An aspartate in a target helix was the hub of this site, approached by basic and nonpolar binder side chains alike. The target was a STAS/SEC14 domain-containing protein from Thalassotalea litorea, and the binder was a nanobody. Every structure and outcome here came from prediction, and no binding was measured.

Target sequence: MESIKSNNAIYELHENYVIAKYFEGSDPGLQEAIFIYRFLAEKYTSDFGWISDRVNSYSSHPEFIHNLLEDFSNFKCIAWVTYKDSLKTRISPLPGFLPKRIKTSSFHSLPEAVAWTQTILSKSSD

Starting nanobody: DVQLVESGGGVVQPGGSLRLSCVASGYTSEILVMGWYRQAPGKEREKVAHIVLGGSPHYADSAKGRFTISRDESKNTVYLQMNSLRPEDTAAYYCRARTERGFHQYWGQGTLVTVSS

In silico complex, binder last:
Amino acid sequence: MESIKSNNAIYELHENYVIAKYFEGSDPGLQEAIFIYRFLAEKYTSDFGWISDRVNSYSSHPEFIHNLLEDFSNFKCIAWVTYKDSLKTRISPLPGFLPKRIKTSSFHSLPEAVAWTQTILSKSSD
Amino acid sequence: DVQLVESGGGVVQPGGSLRLSCVASGYTSEILVMGWYRQAPGKEREKVAHIVLGGSPHYADSAKGRFTISRDESKNTVYLQMNSLRPEDTAAYYCRARTERGFHQYWGQGTLVTVSS
């Protein structure tokens, strides 16, 4: 597992999924997509998944996620990990901006998100 | 302003081959990805293949095994070698690129590929 850090997040690059651990209060946008782009290109030659950890519900990633999905056809699924009792945080998927091929789900724990991601990727290994 | 100029389209019999080229010019930052889309009459534009700077090529299912994309990064030129062509490959083929600065997308004017007897 390889880790890289931006001004917005720590990314853990696992064999077939990346965990984006966003810093509190960060609002990653287009510059974040540019930052992570080359790392994804170099690391992931086969299908991979994305796990957004601790995403602020008021911080949408439409440009960030959308731009990556367009260039990475092997980007297959997105999991969001949210805090159960955070009334100040609201996470919603961006269904209007995501291609239908992308599987999405939300979880209250990282282990659940990882397990789901591995399940999705094992079904798309063909 | 980035310009993409395609070449290599034409008319070919089924089972034939064509090689498409796309040359980028006018860029002021690195070109992160170059690739090919196609649009047949009455159909939506679909991805065929693309290649990310320093990365591996990606193919749509319809292209896998028959088409090969390659990129000359020193000249910012992308090629699509199309083998075993079928009538359903008939389409306008468009070059696409995305630049690092501004993350902008650019499209060529297209080159026509016709596969018919």
């Amino acid at each position: 597992m390889e880790s890289i850090k931006s001004n917005n997040a720590i990314y853990e690059l696992h064999e077939n999924y990346v965990i984006a651990k966003y810093f509190e209060g960060s609002d990653p946008g287009l510059q974040e997509a540019i930052f992570i782009y080359r790392f994804l290109a170099e690391k992931y030659t086969s299908d991979f998944g994305w796990i957004s950890d601790r995403v602020n519900s008021y911080s949408s990633h439409p440009e960030f996620i959308h731009n990556l999905l367009e260039d990475f056809s092997n980007f297959k699924c997105i999991a969001w990990v949210t805090y159960k009792d955070s009334l100040k945080t609201r996470i919603s998927p961006l269904p209007g901006f995501l291609p239908k091929r992308i599987k999405t789900s939300s979880f209250h724990s990282l282990p659940e998100a990882v397990a789901w991601t591995q399940t999705i990727l094992s079904k798309s290994s063909d | 302003d980035v310009q993409l100029v395609e070449s290599g389209g034409g008319v070919v019999q089924p089972g034939g081959s064509l090689r498409l080229s796309c040359v980028a010019s006018g860029y002021t930052s690195e070109i992160l990805v170059m690739g090919w889309y196609r649009q047949a009459p009455g159909k939506e534009r679909e991805k065929v293949a693309h290649i990310v700077l320093g990365g591996s090529p990606h193919y749509a299912d319809s292209a896998k095994g028959r088409f090969t994309i390659s990129r000359d990064e020193s000249k910012n030129t992308v090629y699509l070698q199309m083998n075993s062509l079928r009538p359903e490959d008939t389409a306008a083929y468009y070059c696409r690129a995305r630049t690092e600065r501004g993350f902008h997308q650019y499209w060529g004017q297209g080159t026509l590929v016709t596969v018919s007897s």

Numbering runs sequentially along each chain, with no antibody scheme. At the start, the binder's V33, H50, R96 and R98 surrounded that aspartate, target D71. Binder F103 lay against target L30, A33, I34, Y37 and N67, while binder E30 and E100 formed salt bridges with target R38. Each design mutated the incumbent, the best binder so far, and was compared with it.

## Design 1: E100Q

The binder's E100, in CDR3, had rested on target I34 and paired with R38. Changing it to glutamine was predicted to be damaging, and no reliable binding pose emerged. Glutamine is similar in size but neutral, so the lost charge may have mattered in this background.

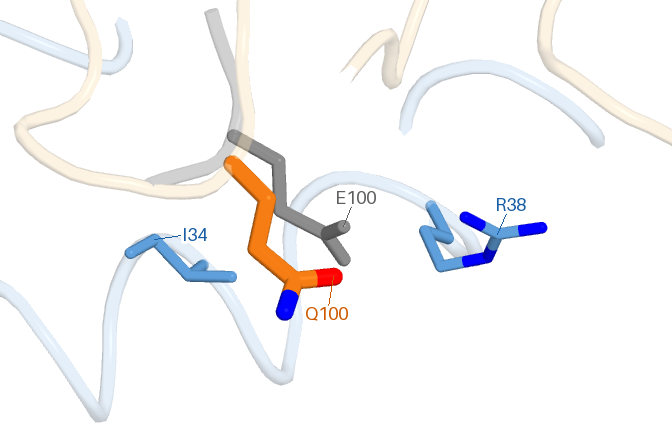
E100Q near target I34 and R38, with the old side chain gray, the new one orange and target residues blue. Here and below, any dashes link polar atoms that lie close in one sampled model; only those that persist from model to model count as bonds in the text.

## Design 2: H58F and E100S

Binder H58, in CDR2, had touched target N74, and E100 had met I34 and R38. With phenylalanine and serine in their places, the design was inferior by the score. It could not be placed confidently on the target, and neither mutation could be blamed separately.

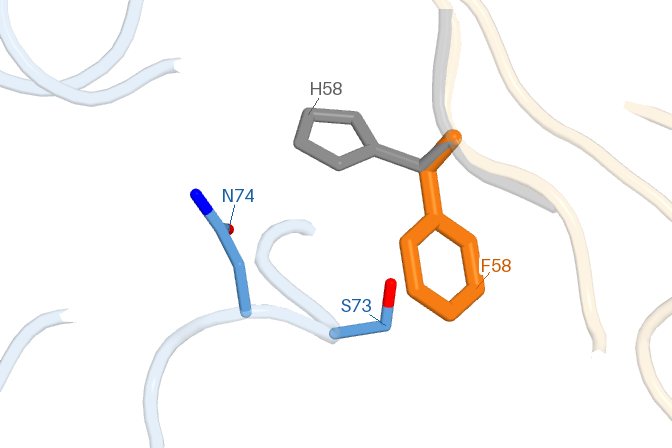
H58F near target S73 and N74, with the variant laid onto the earlier pose.

## Design 3: L32A and V33P

In CDR1, L32 had leaned on target Y37 and V33 on target D71. Mutating them to alanine and proline was predicted to be damaging, and the pose became uncertain. Alanine removes nonpolar surface and proline constrains the backbone, either of which could have unsettled the loop.

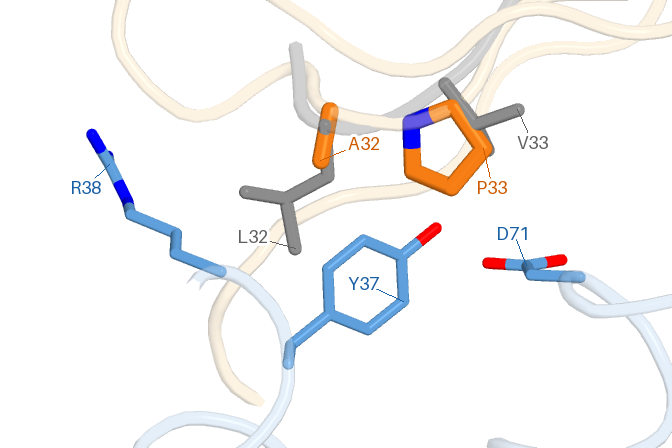
L32A and V33P near target Y37, R38 and D71, overlaid on the earlier pose.

## Design 4: S56T

Binder S56, in CDR2, had touched T45 in a target loop. Threonine proved far superior by the score, and this design became the incumbent.

T56 met the same target residue, while binder V52 lost contact with target Y37, so the contacts did not explain the large gain. Threonine's extra methyl group may have improved the fit or steadied CDR2.

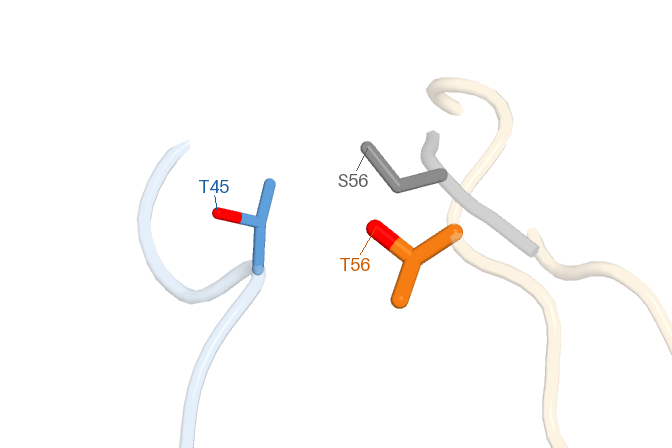
S56T beside target T45.

## Design 5: E100S

In the new incumbent, binder E100 only grazed target I34. Shortening it to serine was predicted to be severely damaging, with no dependable pose. So faint a contact did not account for the drop, though glutamate may have offered a longer-range attraction to target R38.

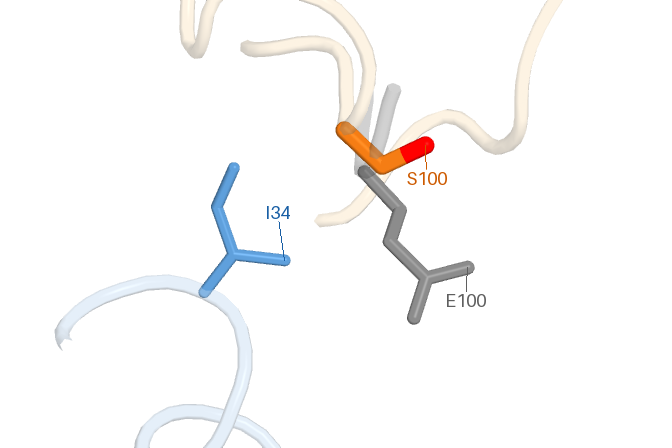
E100S near target I34.

## Design 6: L53V and R96N

Binder L53, in CDR2, had lain against target R38, and R96, in CDR3, had formed salt bridges with target E70 and D71. The valine and asparagine variant was far inferior by the score and lacked a convincing pose. Removing a positive charge beside these acids was a plausible cause, but L53V may also have contributed.

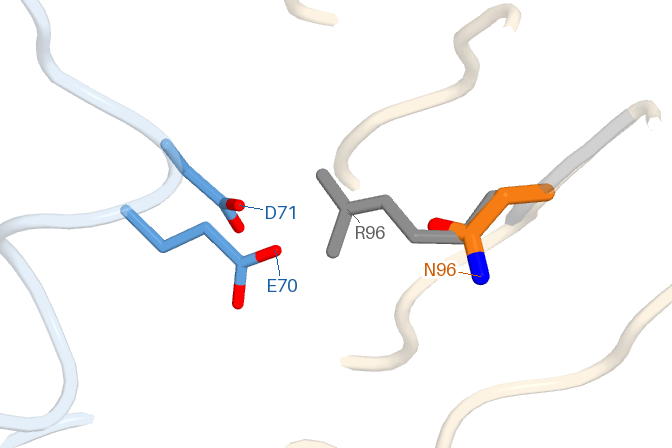
R96N near target E70 and D71, with the variant superimposed on the earlier pose.

## Design 7: L53I and H58F

Binder L53 had contacted target R38, and H58 target N74. Isoleucine and phenylalanine together were predicted to be advantageous, and both were carried forward.

I53 now lay on target Y37, F58 covered S73 as well as N74, and binder E30 gained packing against target R38. A nonpolar branch against the tyrosine and a broader ring over the loop could each have helped.

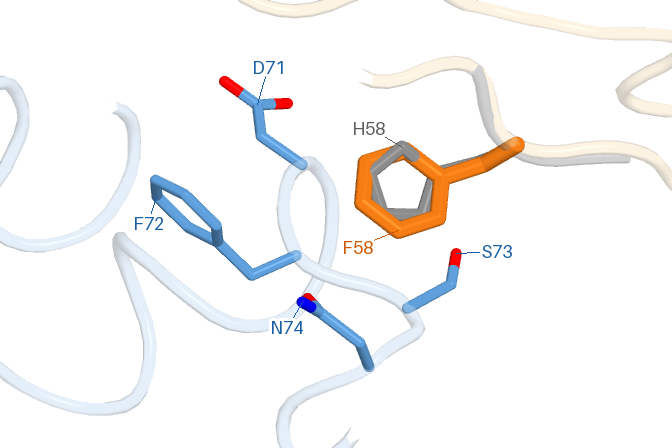
H58F beside target D71, F72, S73 and N74.

## Design 8: E30Y and F103Y

Binder E30, in CDR1, had packed and paired with target R38, while F103, in CDR3, had covered target L30, I34, Y37 and N67. Putting tyrosine at both positions was predicted to be highly damaging.

Y30 merely brushed target L30, Y103 met target N67 and F97, and binder T56 left target T45. Losing either the salt bridge or the ring's nonpolar seat could have been responsible.

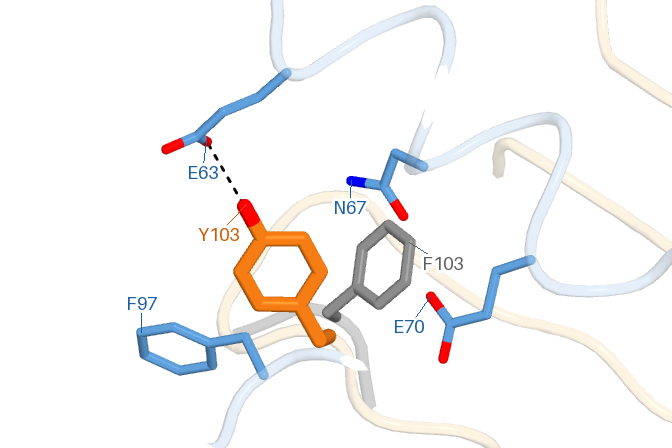
F103Y near target E63, N67, E70 and F97, with the old binder laid onto the new pose.

## Design 9: V52L and F58W

In the incumbent's CDR2, V52 touched target D71, and F58 spanned target S73 and N74. Enlarging them to leucine and tryptophan was predicted to be tolerated, with no clear change, so the incumbent stayed.

L52 reached target Y37, A41 and F72, while W58 kept only S73. Binder K47 gained a hydrogen bond to target S73, but binder E30, H50 and I53 lost packing. The gains and losses apparently cancelled.

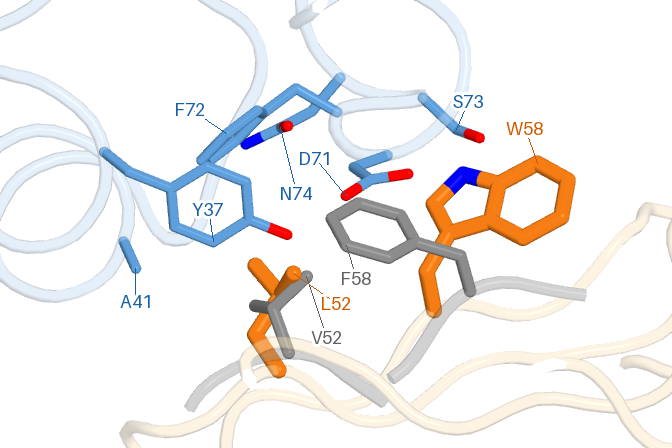
V52L and F58W among target Y37, A41, D71, F72, S73 and N74.

## Design 10: T56N and F58L

Binder T56 had sat on target T45, and F58 on S73 and N74. By the score, the asparagine and leucine pair was far inferior.

N56 kept target T45 and hydrogen-bonded to the backbone of E42, but L58 held only N74. Binder E30 lost target R38, and V33 lost target D71. The new hydrogen bond seemingly could not offset these disturbances.

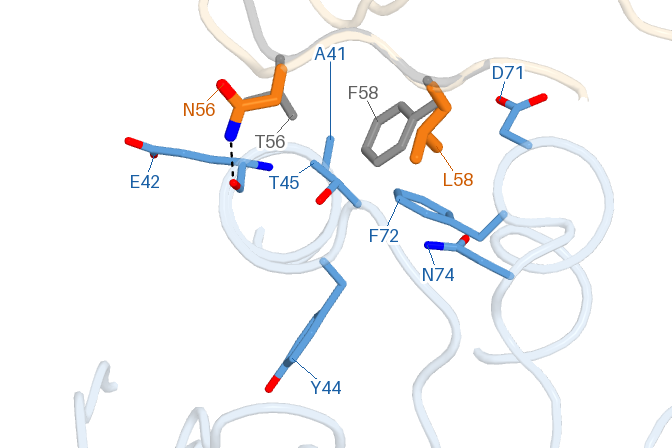
T56N and F58L near target E42, T45 and N74, with the old binder laid onto the new pose.

## Design 11: T56F and F103R

Binder T56 had met target T45, and F103 the patch of L30, I34, Y37 and N67. Substituting phenylalanine and arginine was predicted to be very damaging.

The nanobody adopted a different pose. F56 landed on target I34, Y37 and R38, while R103 touched N67 and F97, paired with E70 and hydrogen-bonded to the F97 backbone. Extra bulk at 56 or a charge facing the nonpolar patch may have displaced it.

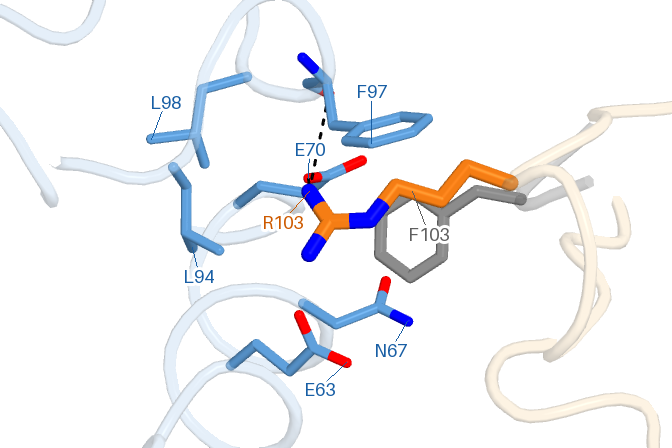
F103R near target N67, E70 and F97, with the old binder superimposed on the new pose.

## Design 12: F58L and F103W

Binder F58 had covered target S73 and N74, and F103 target L30, I34, Y37 and N67. With leucine and tryptophan there, the design fell far below the incumbent by the score.

W103 kept all those partners and added a hydrogen bond to target N67, whereas L58 only skimmed target residues D71 to N74. This suggested that losing the ring at 58 was costly, although strain from tryptophan could not be excluded.

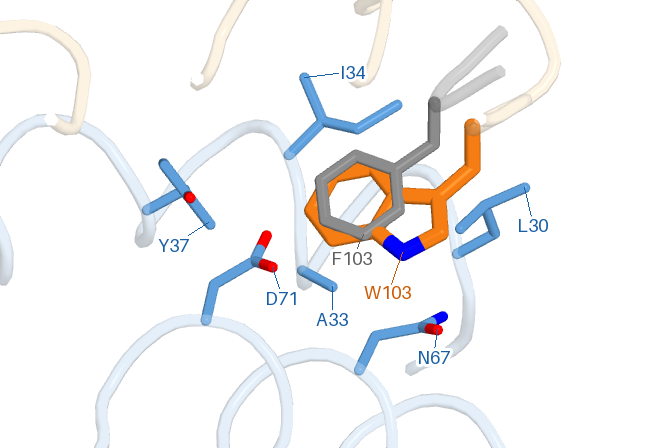
F103W among target L30, A33, I34, Y37, N67 and D71.

## Design 13: H104R

Binder H104, in CDR3, had made no consistent contact with the target. Arginine was predicted to be tolerated, leaving the score about level and the incumbent in place. R104 found no lasting partner either, which probably explained the indifference.

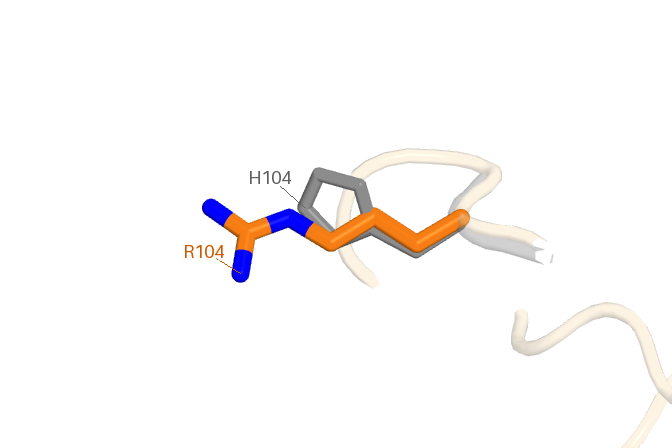
H104R, with no target residue close enough to be drawn.

## Design 14: V52I and E100S

Binder V52 had touched target D71, and E100 in this incumbent formed a salt bridge with target R38. Isoleucine and serine together were neither superior nor inferior by the score, and were not retained.

I52 added target A41 and F72, while S100 just brushed I34 and R38. Serine had been very costly in design 5, so the need for glutamate seemed to depend on context. Better CDR2 packing may have compensated here.

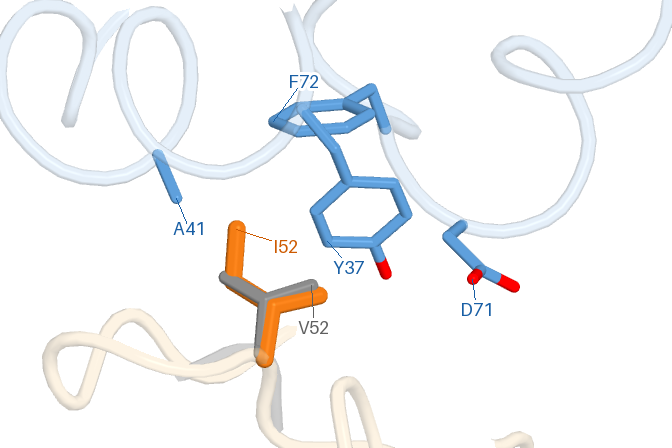
V52I near target Y37, A41, D71 and F72.

## Design 15: V33M and V52I

The binder's V33 and V52 had both rested against target D71. The combination of methionine and isoleucine was predicted to be advantageous and became the incumbent.

M33 stayed on target D71, and I52 again spanned A41, D71 and F72. Binder R98 gained packing on target D71 and E100 on I34, though R96 lost its salt bridge to D71. Fuller packing around the aspartate probably helped, but neither mutation was tested alone.

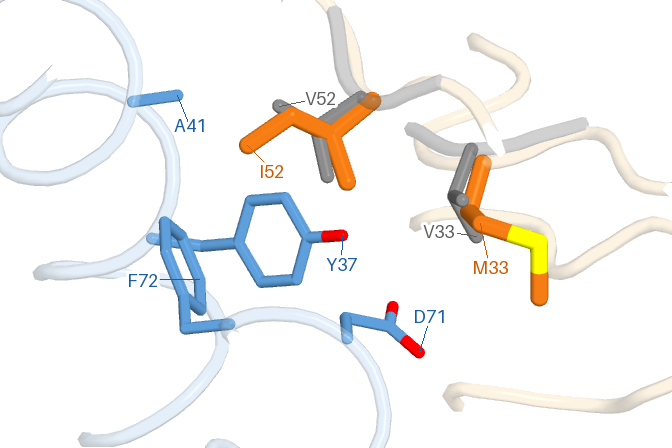
V33M and V52I near target Y37, A41, D71 and F72.

## Design 16: I52F

Binder I52 had fitted against target A41, D71 and F72. Phenylalanine there was inferior by the score.

F52 kept target A41 and F72 but exchanged D71 for Y37. Binder H50 lost its hold on target D71, and K47 moved its hydrogen bonding from the E70 backbone to the D71 backbone and S73. The rigid ring probably pushed this network out of register.

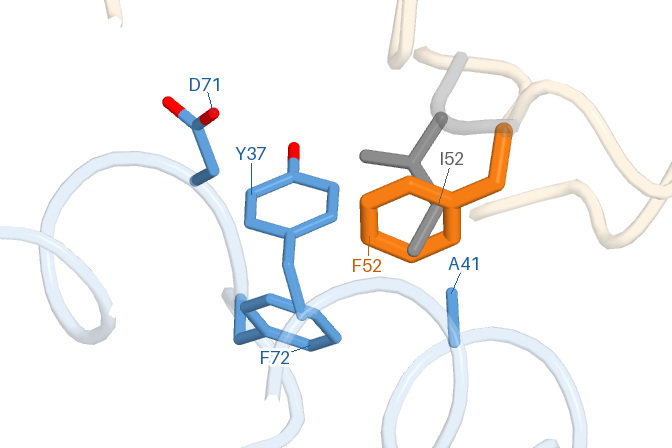
I52F among target Y37, A41, D71 and F72.

## Design 17: I52R

The same I52, lying on target A41, D71 and F72, was next changed to arginine. The mutation was predicted to be strongly damaging.

R52 retained these partners and hydrogen-bonded to the backbone of target Y44, so the contacts alone did not explain the loss. It formed no salt bridge with D71, and partly burying an unpaired charge may have been costly.

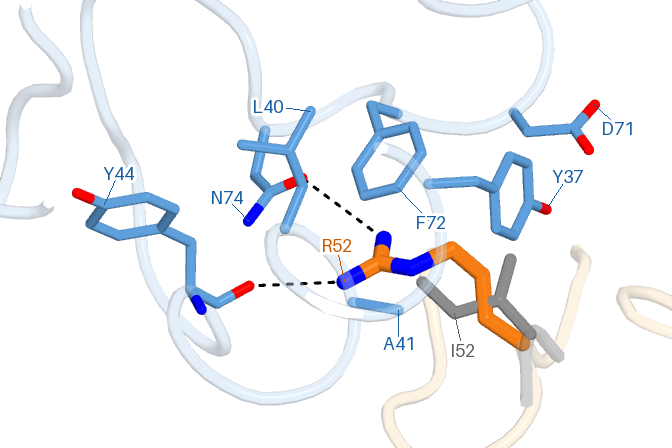
I52R near target A41, Y44, D71 and F72.

## Design 18: M33V and T56L

Binder M33 had touched target D71, and T56 target T45. Restoring valine while introducing leucine gave a design far inferior by the score.

The pose changed, with V33 only grazing target L68 and D71, and L56 moving to target Y37. Since valine had served in earlier incumbents, the larger residue at 56 was the likelier cause.

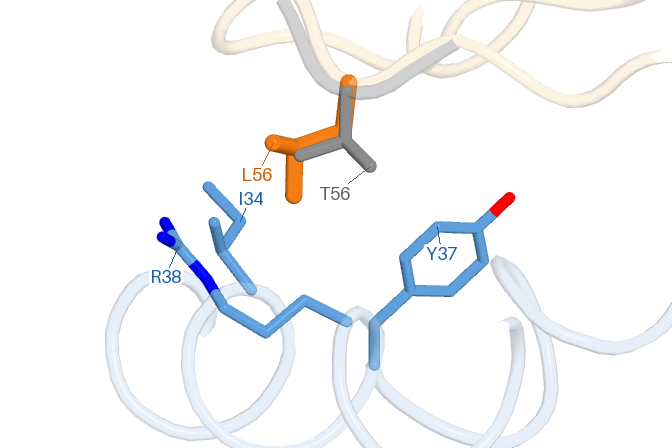
T56L near target I34, Y37 and R38, with the old binder laid onto the new pose.

## What the target wanted

Design 15 was the best overall. It carried V33M, V52I, L53I, S56T and H58F, had a confidently predicted interface, and was far superior to the start by the score.

Final nanobody: DVQLVESGGGVVQPGGSLRLSCVASGYTSEILMMGWYRQAPGKEREKVAHIIIGGTPFYADSAKGRFTISRDESKNTVYLQMNSLRPEDTAAYYCRARTERGFHQYWGQGTLVTVSS

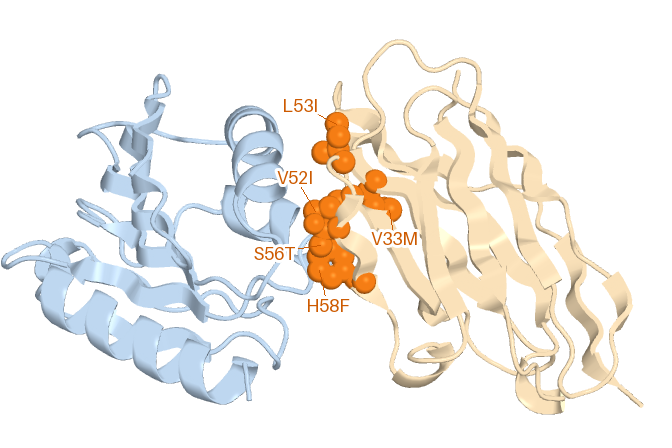
The final complex, with the target pale blue, the binder pale orange and side chains that differ from the start as orange spheres.

The predictions favored polar partners for the target's acidic pair, E70 and D71. Binder R96 and R98 supplied salt bridges, K47 and H50 bonded to the backbone, and the binder's own Y37 hydrogen-bonded to E70. Beside them, methionine at binder position 33 and isoleucine at 52 provided close packing.

On the target's L30, I34 and Y37 face, the predictions favored nonpolar side chains, namely binder L32, I53 and F103. Every replacement of F103 fared badly, though always alongside another mutation. The target loops suited a small, branched threonine at binder 56 against T45 and an aromatic ring at 58 over S73 and N74. Glutamate at binder 100, facing target R38, was the safer choice without being indispensable.

The predictions argued against phenylalanine or arginine at binder 52 and, less directly because those mutations came in pairs, against residues larger than threonine at 56, leucine at 58, and giving up the charge at 96.